The target was a DUF167 domain-containing protein from the Patescibacteria group. Its site combined a hydrophobic patch, bordered by charged residues, with the C-terminal tail of the chain.

Target sequence: MYLKILVTPHAKKETLKEIGNNRLQISVKERAERNMANSRVRELVSEHLKVPLTGVRIISGHQNPSKMISVADKYLG

Starting nanobody: QLQLVESGGGLVQAGGSMRLSCAASRNIKDYSVGWHRQAPGKQRELVAKIILSFTSYADSVKGRFTISRDNTKNTVYLQMNSLKVEDTAVYYCAAFSAEDDRYYWGQGTQVTVSS

Folding the sequences together gives this model.
Amino acid sequence: MYLKILVTPHAKKETLKEIGNNRLQISVKERAERNMANSRVRELVSEHLKVPLTGVRIISGHQNPSKMISVADKYLG
Amino acid sequence: QLQLVESGGGLVQAGGSMRLSCAASRNIKDYSVGWHRQAPGKQRELVAKIILSFTSYADSVKGRFTISRDNTKNTVYLQMNSLKVEDTAVYYCAAFSAEDDRYYWGQGTQVTVSS
């Protein structure tokens, strides 16, 4: 399953909002530097979906606020 | 344990519509739920799945079928429109429990599309 996400790094608080059409809006406290924001985004998605972290991958947009995430189908219904 | 019960199947004319229900014995808000189908002599195939508000469909049903959920009723639906004879199958709902690391399956409901 693929999700499109819009990430805000270096935010005051962490947020995750489902915004329809398989899209997420995510804020993280981490800066965009050194993949810190990307790592935290994967954790938040993993926790929100209750899917193991290894089942959550950023597949495009690693250096872009707009990213594509893959969720492994074997952890879905 | 989680119990799933499908309902709403039956006989329908090609081009018609039908709505399946999957009732759960407990809250499934955080569960991933899917509809699968098995035609006679064929392997069971995924039709549609839902987790939270996110959905995915098999190519063969895109634009015709819609999966949805009502968490207040612990129920997942499959709205099937523009039905074809090829949609004839036993339809099963399944839920994946991350807590139990396993799937739970319903007993199935027969859908028969007549030409």

All structures and effects on binding were computed, and none was measured. Residues are numbered sequentially along each chain, without an antibody numbering scheme.

Initially, the binder's CDR2 laid I51 and F54 on a patch formed by target M1, L3, L24 and L49. Binder D30 and K49 formed salt bridges with target K50 and D73, respectively, while CDR1 and CDR3 met the tail. Each variant was made from and compared with the parent sequence, the best design up to that point.

The CDR3 mutations F96Y and Y103S scored above the start and were kept. The ring at 96 moved from target Y75 and L76 to L76 and G77, while serine gave up Y103's packing and its hydrogen bonds to the backbone of target K74 and L76. These contacts did not explain the gain.

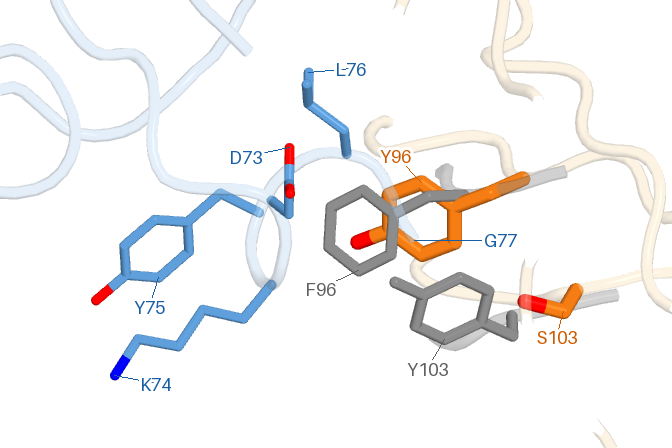
F96Y and Y103S by target D73 to G77, with old side chains gray, new ones orange and target residues blue. Dashes in these pictures mark polar contacts in a single prediction; the text counts only contacts that most of the models share.

With L52N and T55P in CDR2, the modelled interaction got weaker. Leucine had rested against target H48, whereas asparagine hydrogen-bonded to it and to E18. Proline preserved the backbone bond to target N22. Its rigidity may have strained the loop, but neither mutation was tested alone.

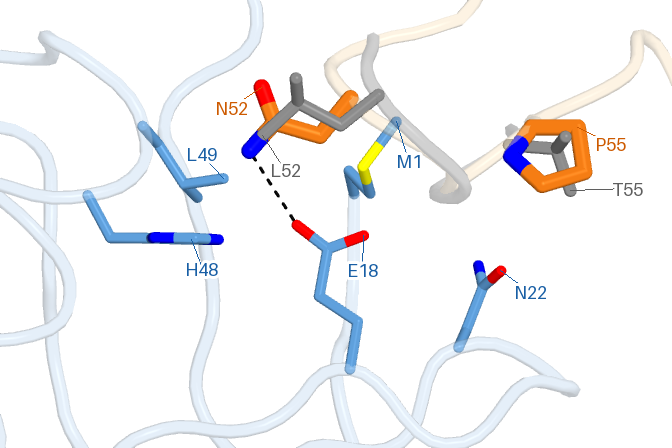
L52N and T55P near target E18, N22 and H48.

A variant carrying S32G and L52H ranked higher and became the parent sequence. Histidine hydrogen-bonded to target E18 and H48 and packed against both and L49, a plausible fit for a polar ring at the edge of a hydrophobic patch. In CDR1, glycine lost serine's hydrogen bond to target L76, but neighboring binder V33 gained a backbone-to-backbone bond there. Removing the side chain may have let the tail approach.

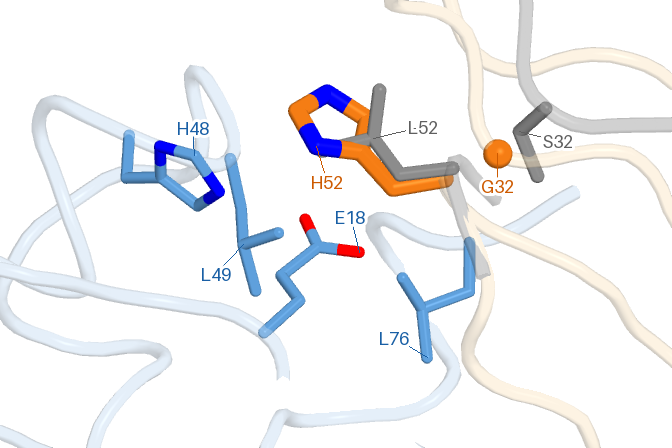
S32G and L52H with target E18, H48, L49 and L76.

Together, D30W and G32N underperformed in silico. Tryptophan still lay against target K50 but could not replace aspartate's salt bridge. Asparagine touched target L76 and bonded to the backbone of Y75, where glycine had made little contact. Lost charge pairing or added bulk beside the tail could have outweighed these gains.

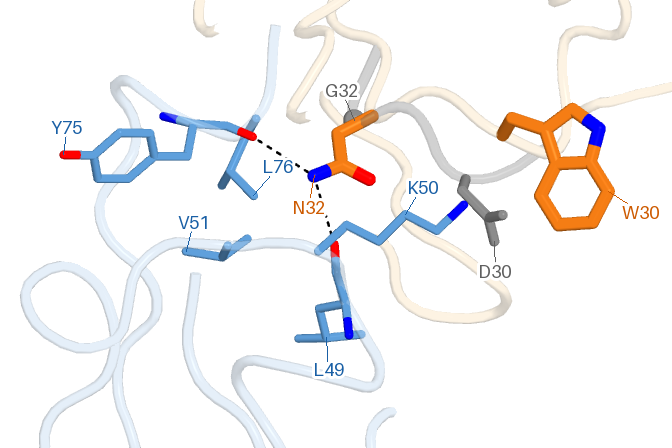
D30W and G32N near target K50, Y75 and L76.

Pairing G32N with H52L was predicted to be strongly deleterious. Leucine touched target E18 and H48 but could not form histidine's hydrogen bonds. N32 again bonded to target Y75, and this time binder V33 lost its backbone bond to target L76, so polar contacts suffered in both regions.

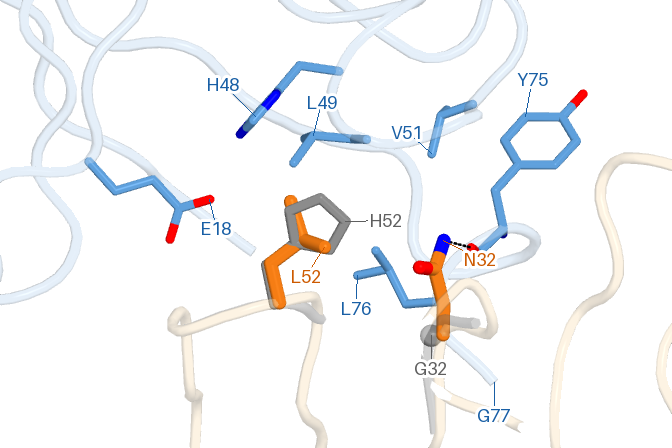
G32N and H52L among target E18, H48, Y75 and L76.

The combination of V33K and H52R ranked about level with the parent sequence and was not adopted. Lysine kept the bond to target L76, as a contact made through the backbone allows. Arginine exchanged histidine's contacts for a hydrogen bond to the backbone of target H48, and binder A94 reached target G77. Histidine was apparently not the only workable polar residue at 52.

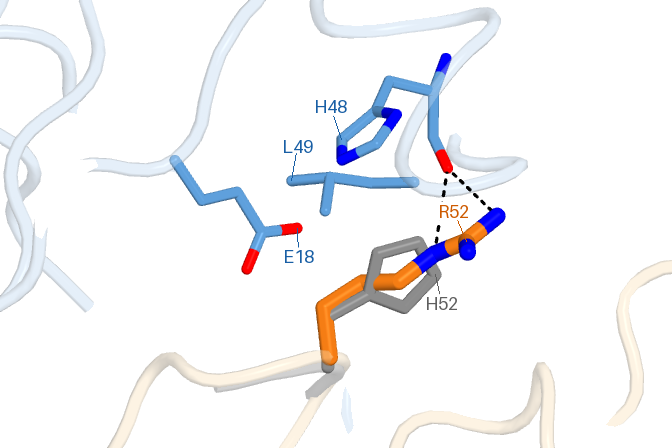
H52R beside target E18, H48 and L49.

H52S with Y96F was predicted to be roughly neutral, leaving the parent sequence unchanged. Of histidine's contacts, serine retained only a hydrogen bond to target E18. Phenylalanine extended the packing at 96 from target Y75 to P52, D73 and L76 as well. This may have offset the losses, which included the salt bridges to target K50 and D73 and binder V33's backbone bond.

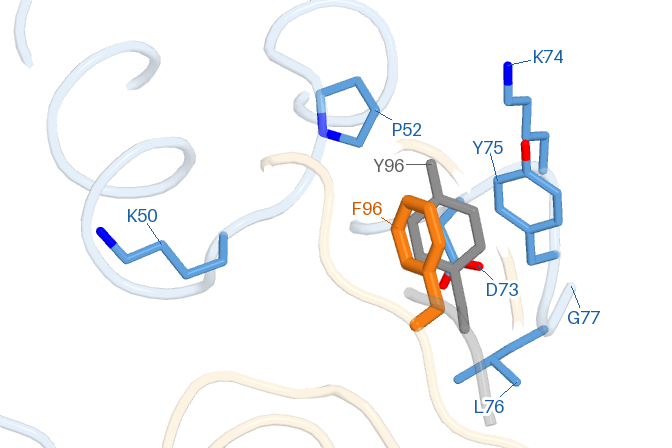
Y96F with target K50, P52 and D73 to G77.

The variant with D30Q and D101I scored far below the parent sequence. Uncharged glutamine lost the salt bridge and hardly reached target K50, while binder position 101 had no stable target contact before or after. The nanobody shifted, and its E99 paired with K50 instead, but bonds to target H48, D73 and L76 disappeared. A replacement salt bridge seemed insufficient to pay for that rearrangement.

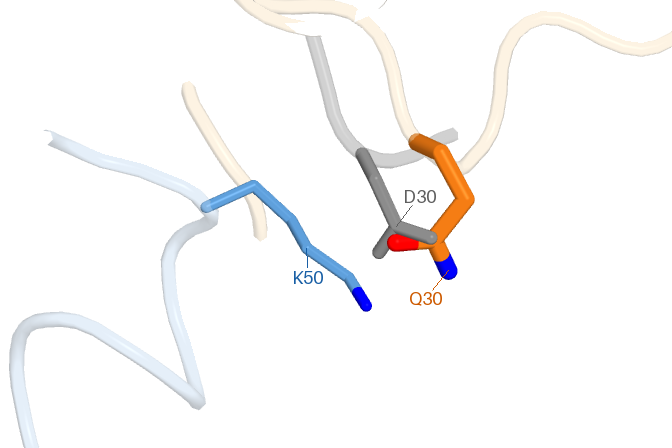
D30Q next to target K50.

G32S and H52V made the modelled interaction much weaker. Short, nonpolar valine only grazed target E18, H48 and L49, which histidine had engaged closely. Serine added contact with target L76 and a bond to the backbone of G77, yet binder V33 and S53 lost their backbone bonds and D30 its salt bridge.

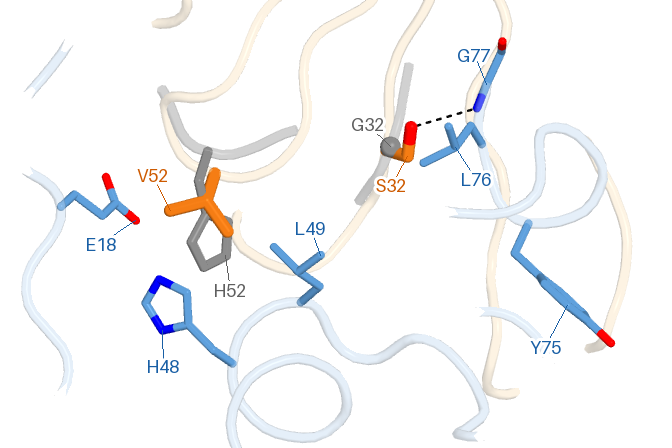
G32S and H52V near target E18, H48, L76 and G77.

Introducing S53H and S56W into CDR2 gave a variant that ranked far lower. S53 had hydrogen-bonded to target E18 through both backbone and side chain, and S56 had rested on target M1. Both larger replacements made only marginal contact, suggesting that bulky rings fitted poorly at one or both positions.

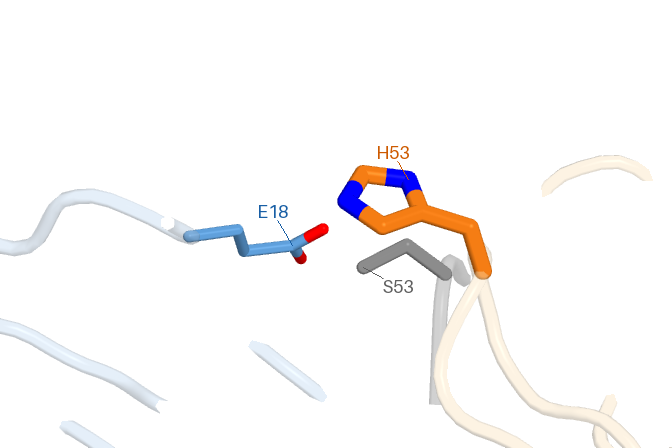
S53H beside target E18.

H52A combined with S56D scored below the parent sequence. Alanine gave up histidine's hydrogen bonds to target E18 and H48, while aspartate lay against target M1 as serine had. Binder D101 gained a salt bridge to target K74, but those to K50 and D73 vanished, along with the backbone bond to L76.

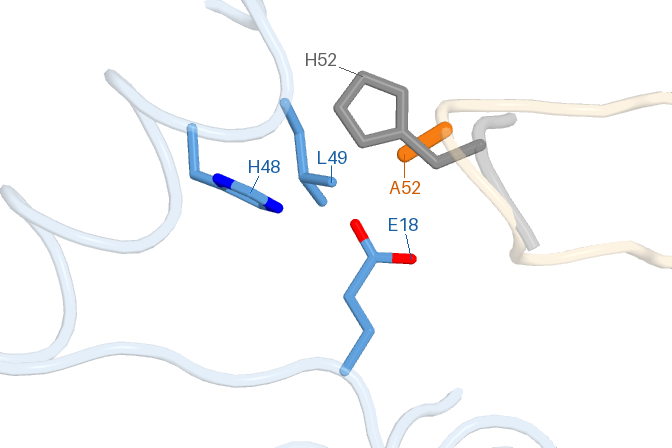
H52A with target E18, H48 and L49.

S56D combined with A98V outperformed the parent sequence in silico, and both mutations were carried forward. In CDR3, alanine had only skimmed target K50, whereas valine packed against P52, a nonpolar ring suited to its methyl groups. D56 stayed on target M1, and binder Y96 added contact with target K74, although binder D30 lost its salt bridge. The new packing was a plausible source of the gain, but D56 could also have contributed.

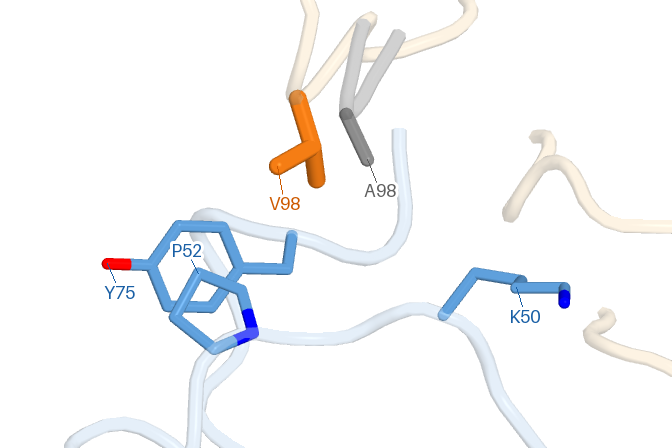
A98V near target K50, P52 and Y75.

After the mutations D30L and Y96S, the modelled interaction got far weaker. Leucine largely lost aspartate's contact with target K50. Serine bonded to the backbone of target G77 but abandoned tyrosine's packing on K74 and Y75, probably a poor exchange for a broad aromatic surface.

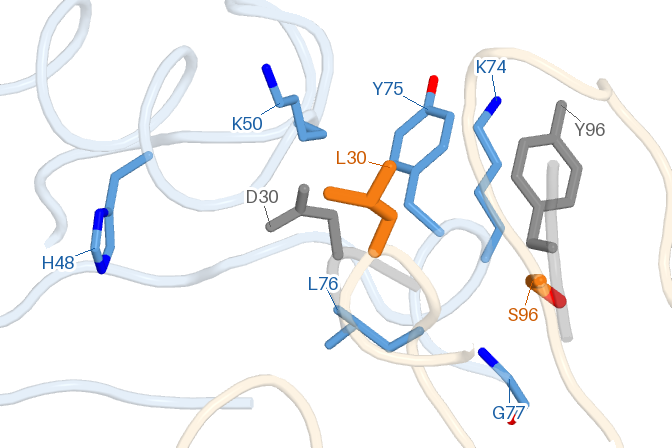
D30L and Y96S with target K50, K74, Y75 and G77.

The pair V33M and V98W ranked lower. Tryptophan spread beyond target P52 to V51, A72 and K74. However, methionine lost the backbone bond to target L76, the binder's framework residue H36 lost its bond to target G77, and binder Y96 left K74. Broader packing may have come at the expense of the tail's placement.

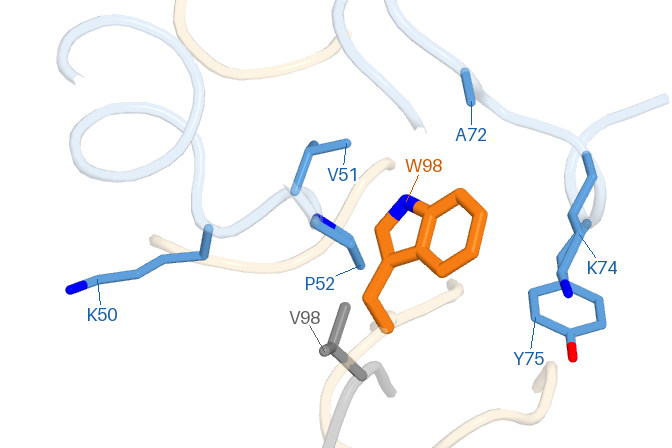
V98W among target V51, P52, A72 and K74.

H52I with Y96V underperformed by a wide margin in silico. Isoleucine kept packing on target H48 and L49 but had none of histidine's hydrogen bonds. Valine contacted target Y75 to G77, where tyrosine had covered K74 and Y75. Binder V33, H36 and S53 also lost hydrogen bonds, which nonpolar contact apparently could not replace.

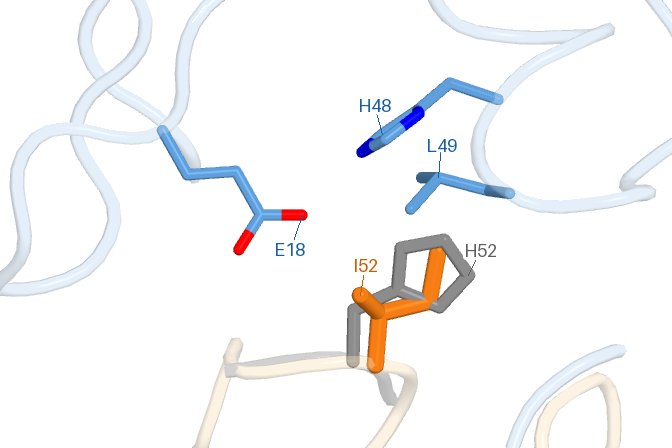
H52I next to target E18, H48 and L49.

Together, G32T and K49N were predicted to be highly deleterious. The variant could not be placed reliably on the target, so its contacts were unknown. Binder K49 had lain against target M1 and L76 and paired with D73, roles unsuited to short, neutral asparagine. Threonine may also have crowded the tail where glycine had left room.

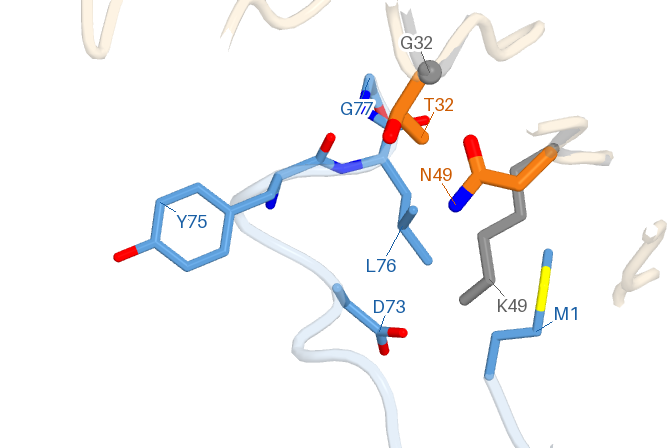
G32T and K49N laid onto the parent sequence's pose, near target M1, D73 and L76.

A variant with G34V and F54L scored far below the parent sequence. Leucine touched the same target residues as phenylalanine, including L3, L24 and L49, though perhaps less snugly. Valine, like glycine, scarcely met the tail, yet hydrogen bonds to target L76, G77 and E18 were lost from binder V33, H36 and H52. Either crowding at 34 or underfilling at 54 could have been responsible.

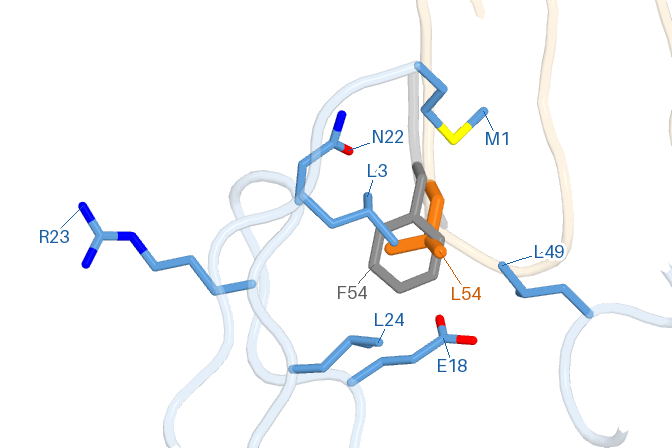
F54L among target M1, L3, E18, N22, L24 and L49.

The best design carried S32G, L52H, S56D, F96Y, A98V and Y103S. It ranked far above the start, and its interface was predicted with confidence.

Final nanobody: QLQLVESGGGLVQAGGSMRLSCAASRNIKDYGVGWHRQAPGKQRELVAKIIHSFTDYADSVKGRFTISRDNTKNTVYLQMNSLKVEDTAVYYCAAYSVEDDRSYWGQGTQVTVSS

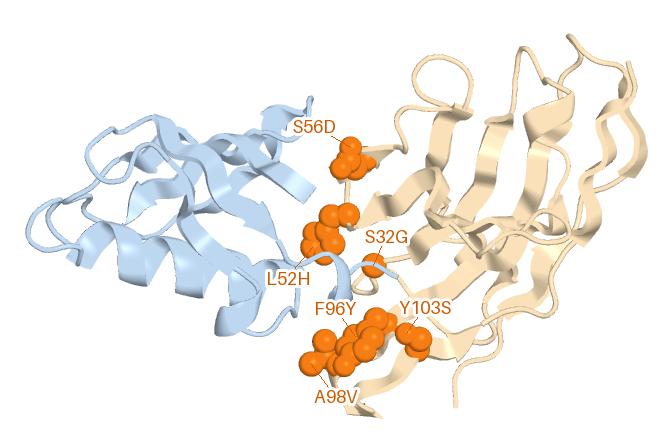
The final complex, with the target pale blue, the binder pale orange and side chains that differ from the start as orange spheres.

Overall, the predictions favored a binder whose CDR2 covered the hydrophobic patch with aliphatic I51 and aromatic F54, reached target D73 with long, positive K49, and bonded to target E18 through small, polar S53. At 52 they favored histidine, which both packed and hydrogen-bonded. Arginine and serine appeared in neutral variants, while asparagine and the nonpolar replacements appeared only in lower-ranked ones.

Near the target's tail, the predictions favored glycine at binder positions 32 and 34, with V33's backbone and H36 bonding to target L76 and G77. An aromatic ring at 96, a modest hydrophobic side chain at 98 and aspartate at 30, facing target K50, completed the interface. Because mutations came in pairs, these individual preferences remained inferences. The changes to avoid, by these predictions, were added bulk at 32, 34, 53 or 56, loss of charge at 30 or 49, and loss of the ring at 54 or 96.